Designing a minibinder against a Methylobacterium DUF3509 protein

Arginine was the signature residue of this site on the target, a DUF3509 domain-containing protein from Methylobacterium. It appeared in loop, strand and helix alike, giving the surface a strongly positive character.

Target sequence: MSGQAPRRLPPLAALDHAARLLAEHGFNVVARNERGDSLYLQREGCAFALRLSNHARTTKQRQRRTDVLASLVVRDARSSEQVAALVAGTLRDFDLARGRREAQASGAASDSGAASRK

Starting minibinder, 66 residues: MRRIRPAYVEGNATVYRISPDIRVEYQKFPGMAYIYETDGDEPLETYDVTAENLQRFLRAVRRRVA

In silico complex, binder last:
Amino acid sequence: MSGQAPRRLPPLAALDHAARLLAEHGFNVVARNERGDSLYLQREGCAFALRLSNHARTTKQRQRRTDVLASLVVRDARSSEQVAALVAGTLRDFDLARGRREAQASGAASDSGAASRK
Amino acid sequence: MRRIRPAYVEGNATVYRISPDIRVEYQKFPGMAYIYETDGDEPLETYDVTAENLQRFLRAVRRRVA
Repeated sequence: MSGQAPRRLPPLAALDHAARLLAEHGFNVVARNERGDSLYLQREGCAFALRLSNHARTTKQRQRRTDVLASLVVRDARSSEQVAALVAGTLRDFDLARGRREAQASGAASDSGAASRK
Repeated sequence: MRRIRPAYVEGNATVYRISPDIRVEYQKFPGMAYIYETDGDEPLETYDVTAENLQRFLRAVRRRVA
């Protein structure tokens, strides 16, 4: 040890902590990339995904997955408090984007029988 | 001296396309810049970079890879 470092979780533990916090808000992993370092999470009954990864998507990757409404990127070591703050911000972003997408789908669809549930 | 604009934002990360071969991912919190090959998934280099110094840093990276 080179001395007192900030109490930061190693990168994989920080990702794990973020996933645990997201699970407490109902987001469960429904897909992973081949490397296992990008997780796609969904709440029950919701068609939209939240992405958790250690790197930003490329432009092509973003175009392939338009169902991703929010993304959280955790590459470096972070304290549990920093992870919690990032998760909170990402959850707010997700909920805002979901509201916009549901309003668009409701306005575009002729059949209101597809109306969402809480 | 021209400001380098973001190529896109991915959640809490801002991505800069420095050259056809090099991208930089910046995360303001904790103030980290990651240099990648454009299609790479592991950083080549990692730097602590404040928001104030970001443009200076991006220009330095561009000069180095030009």

Every structure and binding outcome here came from prediction, not measurement. Each step tested one replacement on the baseline, the best design up to that point.

Step 1. E25F replaced the binder's Glu25, a third-strand residue that hydrogen-bonded to the backbone of target Ala56. Applied to the starting design, it yielded a looser predicted binder. The variant could not be placed reliably on the target. Phenylalanine could not make that hydrogen bond, and its ring may have been too bulky so near the target's loop.

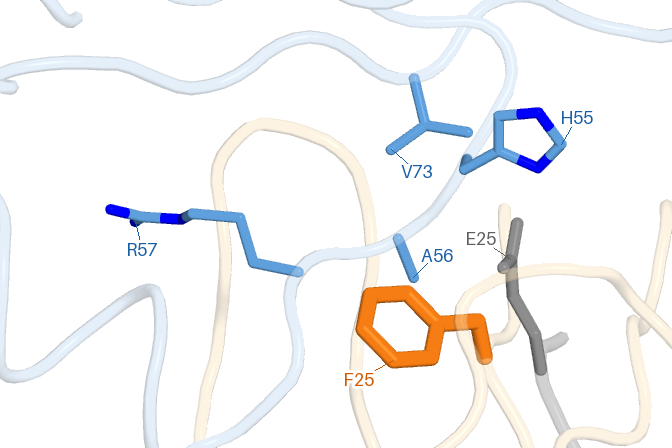
E25F, with the old side chain in gray, the new one in orange, and target His55, Ala56, Arg57 and Val73 in blue. These views use one predicted model apiece and draw its polar contacts as dashes; the description keeps to bonds found in a majority of the models.

Step 2. E10L changed the binder's first strand, where Glu10 formed salt bridges with target Arg51, Arg57 and Arg62, hydrogen-bonded to Ser71, and lay against Ala56, Arg57 and Ser71. As a result, predicted affinity decreased sharply. No dependable binding mode emerged. Leucine offered neither charge nor polar side-chain atoms, so it probably left the arginine cluster without a counter-charge.

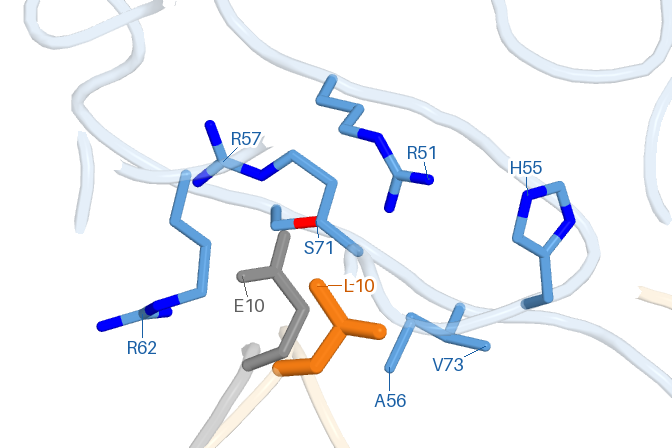
E10L, overlaid on the earlier design's pose, with target Arg51, Arg57, Arg62 and Ser71.

Step 3. M32E put an acid on the binder's fourth strand, where Met32 only grazed target Asp76. In the modelled complex, the variant was predicted to bind less favorably than the baseline. Its position on the target was uncertain. Repulsion from Asp76 was a plausible cause, since even an arginine-rich surface can have locally negative spots.

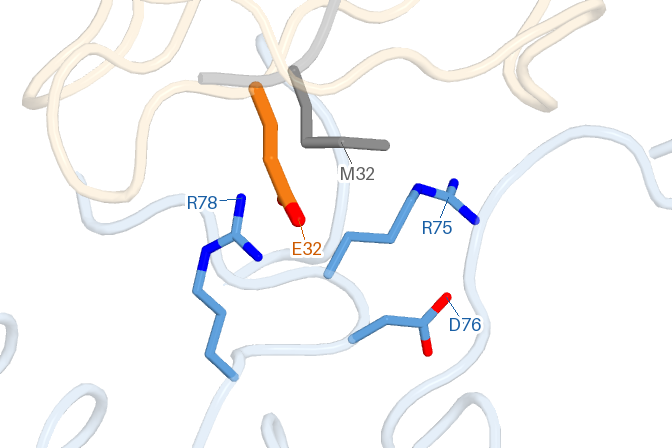
M32E with target Arg75, Asp76 and Arg78.

Step 4. V15F enlarged Val15, which sat on the binder's second strand in marginal contact with target Ala56. It yielded a much looser predicted binder. The modelled complex was too uncertain to interpret, but a space that held valine may have had no room for an aromatic ring.

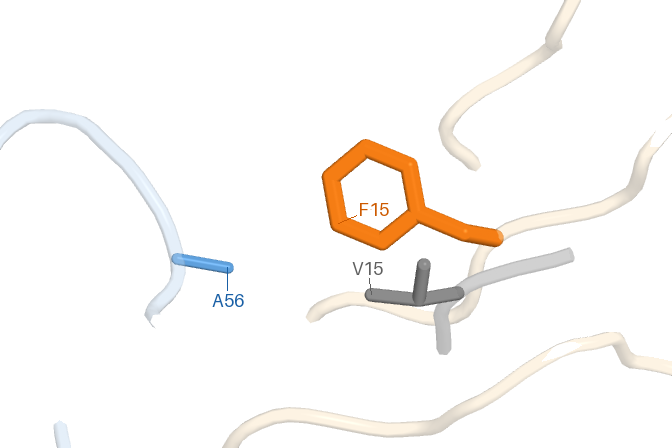
V15F with target Ala56.

Step 5. N12G removed the side chain of Asn12, a binder loop residue that rested against target Val73 and hydrogen-bonded to its backbone. As a result, computed affinity decreased. Gly12 made no lasting contact, and binder Tyr8 came away from target Thr58, although binder Gly11 gained a main-chain hydrogen bond with Val73. That bond apparently did not make up for the lost contacts, and glycine may also have loosened the loop.

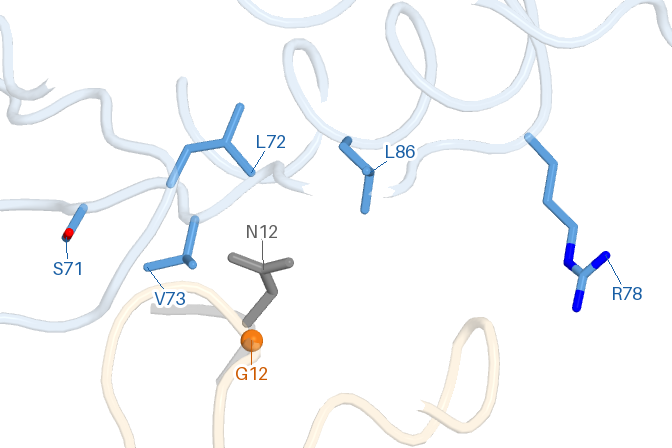
N12G with target Ser71, Leu72, Val73, Arg78 and Leu86.

Step 6. M32I exchanged the binder's Met32, at the edge of target Asp76, for a branched hydrophobic residue. The variant was predicted to bind about as favorably as the baseline and was not kept. Ile32 lay against target Arg8 and Asp76, and binder Tyr34 also met Asp76. These added contacts seemed to be worth little.

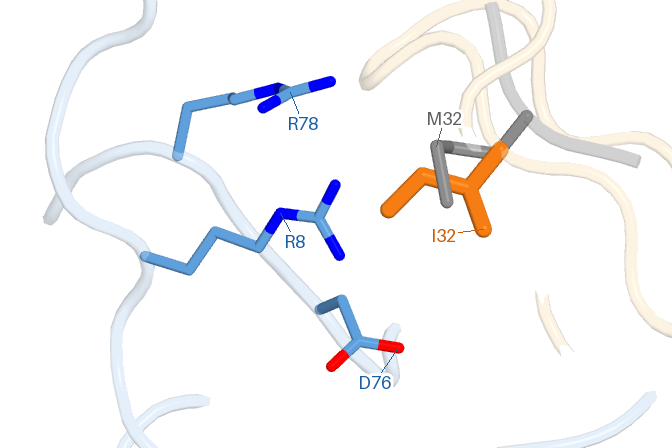
M32I with target Arg8, Asp76 and Arg78.

Step 7. M32L put leucine in place of the same methionine, which had only brushed target Asp76. It yielded a binder predicted to be roughly equivalent to the baseline, so Met32 stayed. Leu32 settled against Asp76. Taken together, the replacements here suggested a position tolerant of different nonpolar shapes but less so of negative charge.

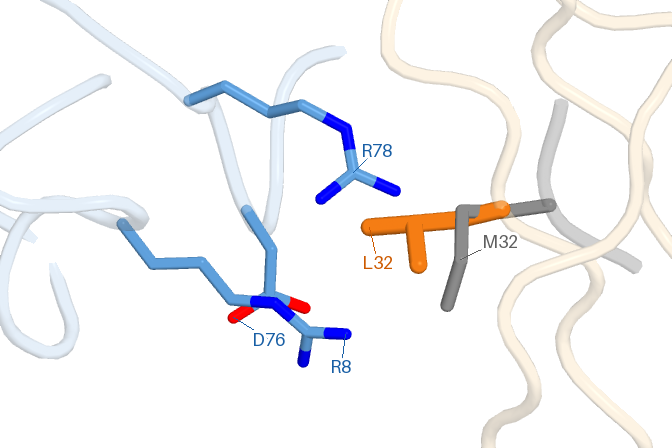
M32L with target Arg8, Asp76 and Arg78.

Step 8. E25H substituted histidine for the binder's Glu25, the hydrogen-bond partner of the target's Ala56 backbone. As a result, predicted affinity decreased steeply. No trustworthy placement was found. Histidine can form hydrogen bonds, so polarity alone seemed insufficient here, and its ring, like that of phenylalanine, may have fitted poorly.

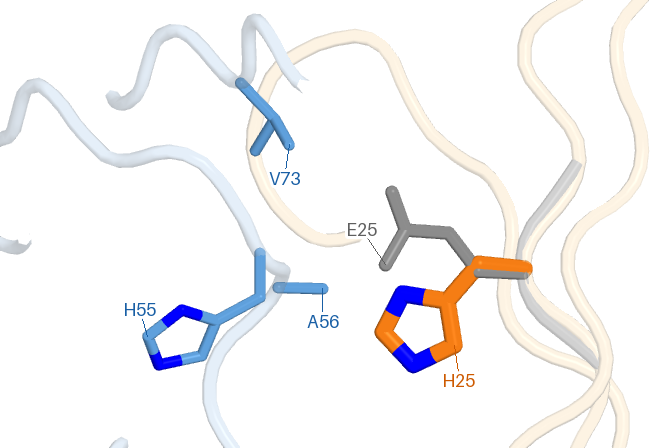
E25H, overlaid on the earlier design's pose, with target His55, Ala56 and Val73.

Step 9. E25A shortened the same glutamate, bonded to the target's Ala56 backbone, to a methyl side chain. In simulations, the variant was predicted to bind far more favorably than the baseline, and it took that design's place. Ala25 scarcely reached Ala56, but new hydrogen bonds appeared elsewhere: binder Arg23 to the backbone of target Ala56, binder Gln27 to the backbone of target Val73, and binder Asp41 to target Gln61. Binder Tyr8, Ala13 and Asp41 lost their packing against target Thr58, Val73 and Arg35, respectively. The small residue probably relieved crowding and let its strand neighbors reach the target's main chain, which would fit the poorer showing of both ring side chains.

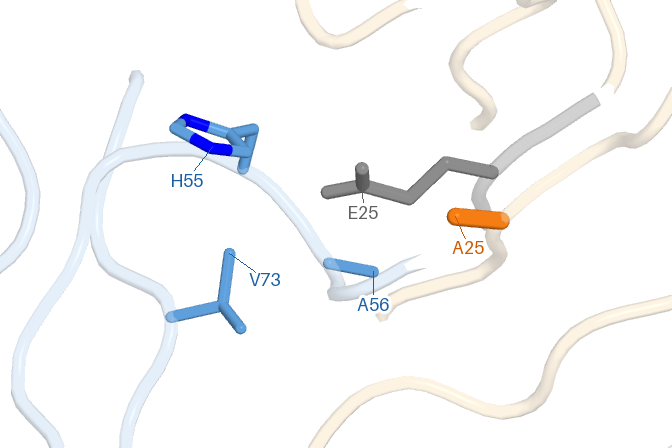
E25A with target His55, Ala56 and Val73.

Step 10. Y8D, made on the E25A baseline, replaced Tyr8 of the first strand, which hydrogen-bonded to the backbone of target Arg57 and leaned on Arg62. It yielded a far looser predicted binder, with no well-defined complex. Aspartate complemented the nearby arginines in charge, but it presumably lacked the reach and broad packing face of tyrosine.

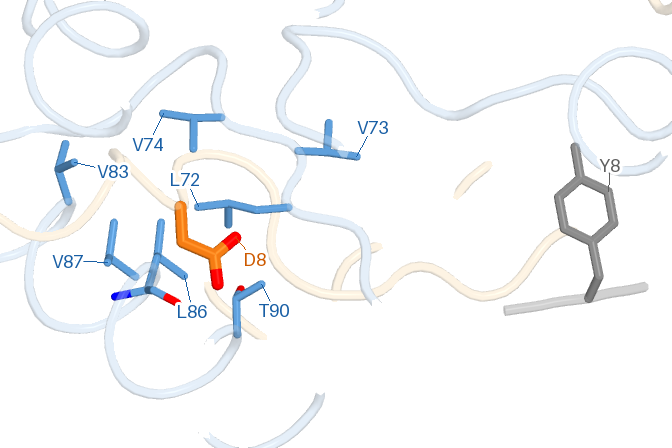
Y8D, overlaid on the earlier design's pose, with target Leu72, Val73, Val74 and Leu86 among the residues drawn.

Step 11. R17G removed the side chain of Arg17, which lay on the binder's second strand and had no persistent contact with the target. As a result, predicted affinity increased, and E25A+R17G became the baseline. Gly17 did not engage the target either, but binder Tyr36 gained a hydrogen bond to the backbone of target Ala56. The effect was probably indirect: losing a long, positive side chain may have eased repulsion from the target or let nearby residues rearrange.

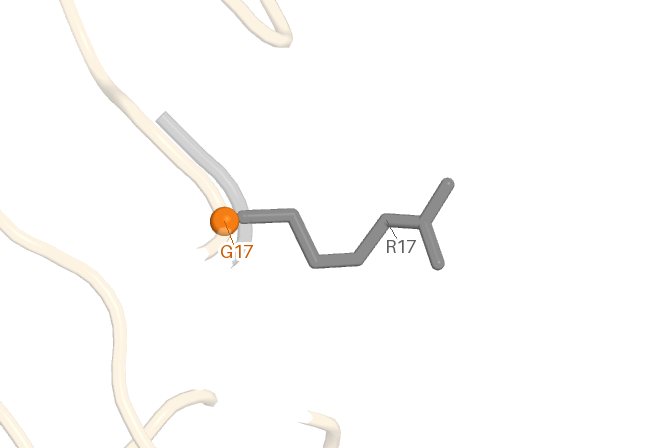
R17G, with no target residue near enough to be drawn.

Step 12. A25E restored glutamate in place of the binder's Ala25, which only skimmed target Ala56, this time with Gly17 present. The variant was predicted to bind far less favorably than the baseline. Glu25 regained its bond to the Ala56 backbone and pressed against target His55 and Ala56, while binder Ala13 again met target Val73. However, binder Arg23 lost its hold on target Ala56 and Thr58, and binder Gln27 lost its bond to Val73. This reversal supported the idea that glutamate made its own contacts at the expense of more useful ones.

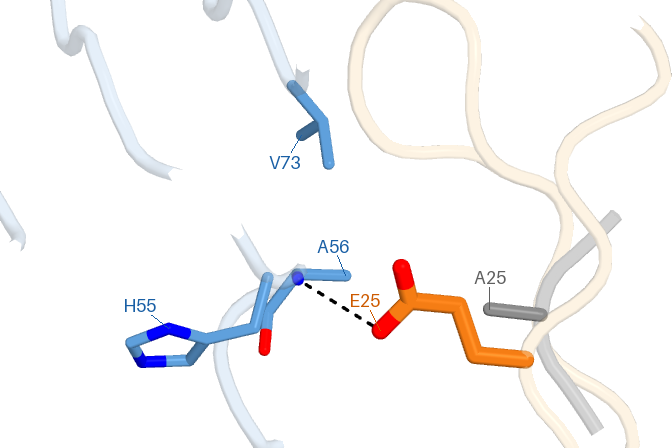
A25E with target His55, Ala56 and Val73.

Step 13. D39V replaced Asp39, a binder loop residue at the fringe of target Thr58 and Lys60. Applied to the baseline, it yielded a much looser predicted binder that could not be positioned with confidence. Such faint contacts did not explain so large an effect. Aspartate may have supplied longer-range attraction or suited the turn better than the branched valine.

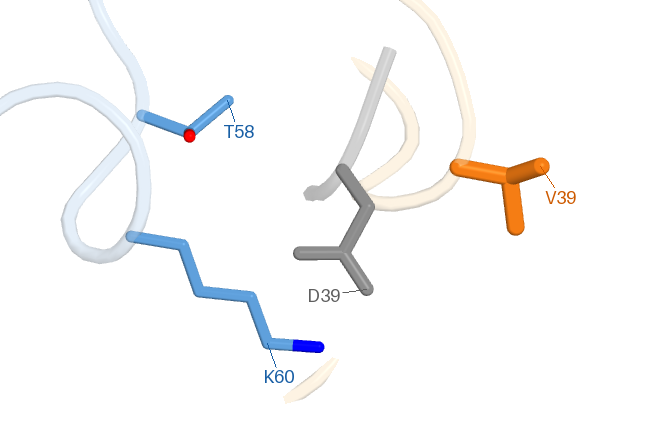
D39V, overlaid on the earlier design's pose, with target Thr58 and Lys60.

Step 14. V9D altered Val9 on the binder's first strand, whose backbone hydrogen-bonded to target Arg62. As a result, computed affinity fell greatly. Asp9 kept only a glancing contact with Arg62, binder Glu10 lost its packing against target Ser71, and binder Pro30 lost both its backbone hydrogen bond and its packing with target Arg78. Valine favors strands much more than aspartate does, so the replacement may have disturbed the main-chain geometry behind these contacts.

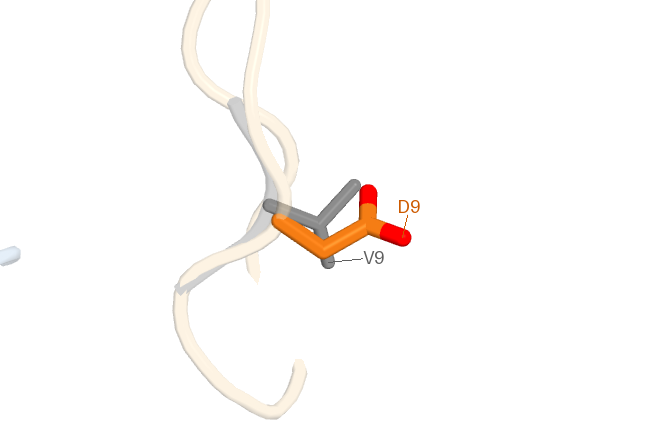
V9D, with no target residue near enough to be drawn.

Step 15. D41G stripped the side chain from binder loop residue Asp41, which in this baseline formed a salt bridge with target Arg35 and rested on His55. In simulations, the variant was predicted to bind far less favorably than the baseline, and its orientation was unresolved. The likely costs were the missing charge pair and a more flexible loop.

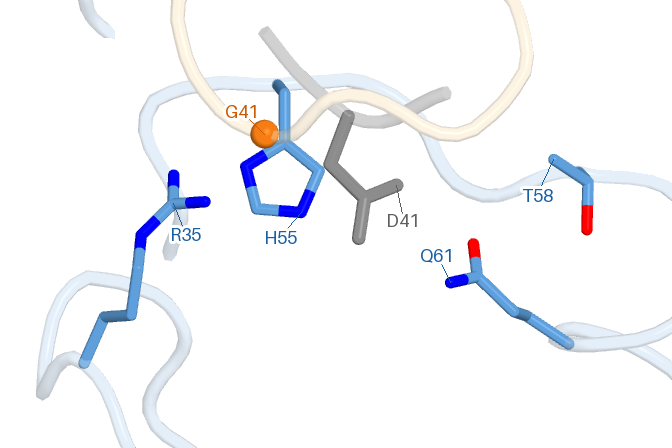
D41G with target Arg35, His55, Thr58 and Gln61.

Step 16. P43W placed tryptophan in the same binder loop, where Pro43 sat against target Arg75. It yielded a far looser predicted binder. Trp43 still met Arg75, and binder Glu10 gained packing against target Arg62, while binder Tyr34 lost its packing against target Asp76. These small shifts did not readily account for the outcome. Proline's rigidity may have held the loop in shape.

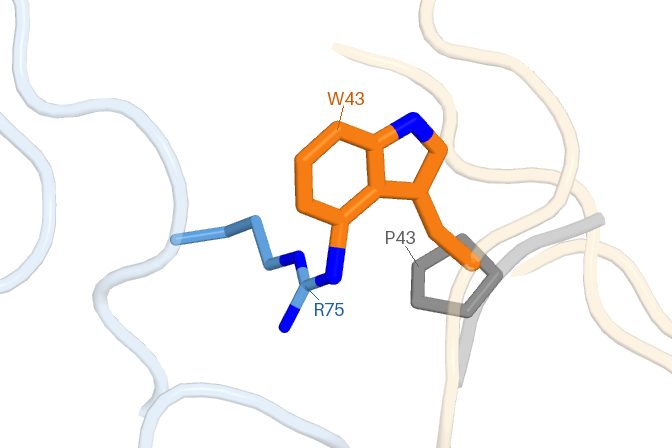
P43W with target Arg75.

Step 17. E45R reversed the charge of Glu45, on the binder's fifth strand, which had no stable contact with the target. As a result, predicted affinity dropped sharply, and no reliable complex was obtained. No direct contact explained this, but trading an acid for a base plausibly weakened the overall attraction to a positive site.

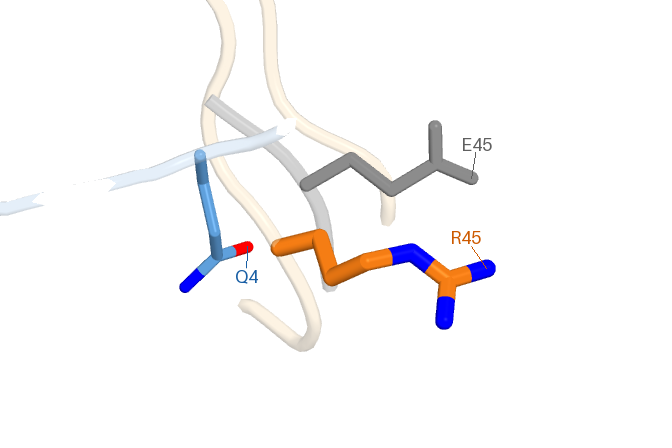
E45R, overlaid on the earlier design's pose, with target Gln4.

The best design overall was E25A+R17G. It was predicted to bind far more favorably than the starting design, and its interface was modelled with confidence.

Final sequence: MRRIRPAYVEGNATVYGISPDIRVAYQKFPGMAYIYETDGDEPLETYDVTAENLQRFLRAVRRRVA

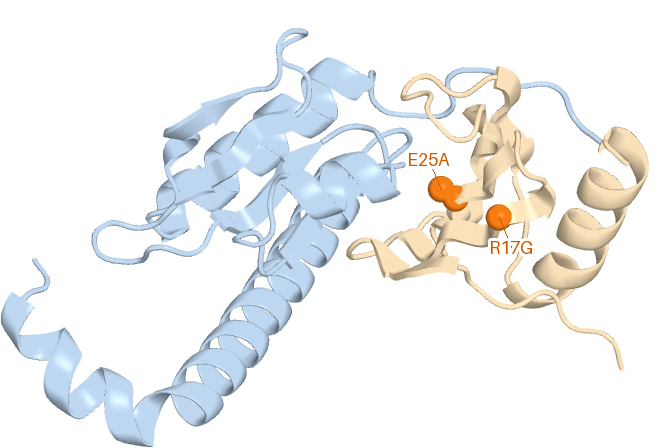
The whole final complex, with the target in pale blue, the binder in pale orange, and the side chains that differ from the start as orange spheres.

For this target, the predictions favored a binder with acids placed against the arginines: Glu10 among target Arg51, Arg57 and Arg62, and Asp41 beside target Arg35. They also favored tyrosine at binder position 8 against target Arg62, strand-forming valine at 9, asparagine at 12 bonded to target Val73, and proline at 43 against target Arg75. Binder Glu42, Pro30 and Tyr34 extended the modelled interface across target Arg75, Asp76 and Arg78, although they were never varied.

Near target Ala56, the predictions favored little bulk, with alanine at binder position 25 and valine rather than phenylalanine at 15. In that arrangement binder Arg23, Gln27 and Tyr36, also never varied, hydrogen-bonded to the target's backbone. Glycine was preferred to arginine at 17, while position 32 accepted methionine, isoleucine or leucine.

The predictions argued against rings or glutamate at binder position 25, and against giving up the acids at 10, 39, 41 or 45. They also disfavored new acids at 8, 9 and 32, so even on this arginine-rich target, negative charge was favored only in particular places.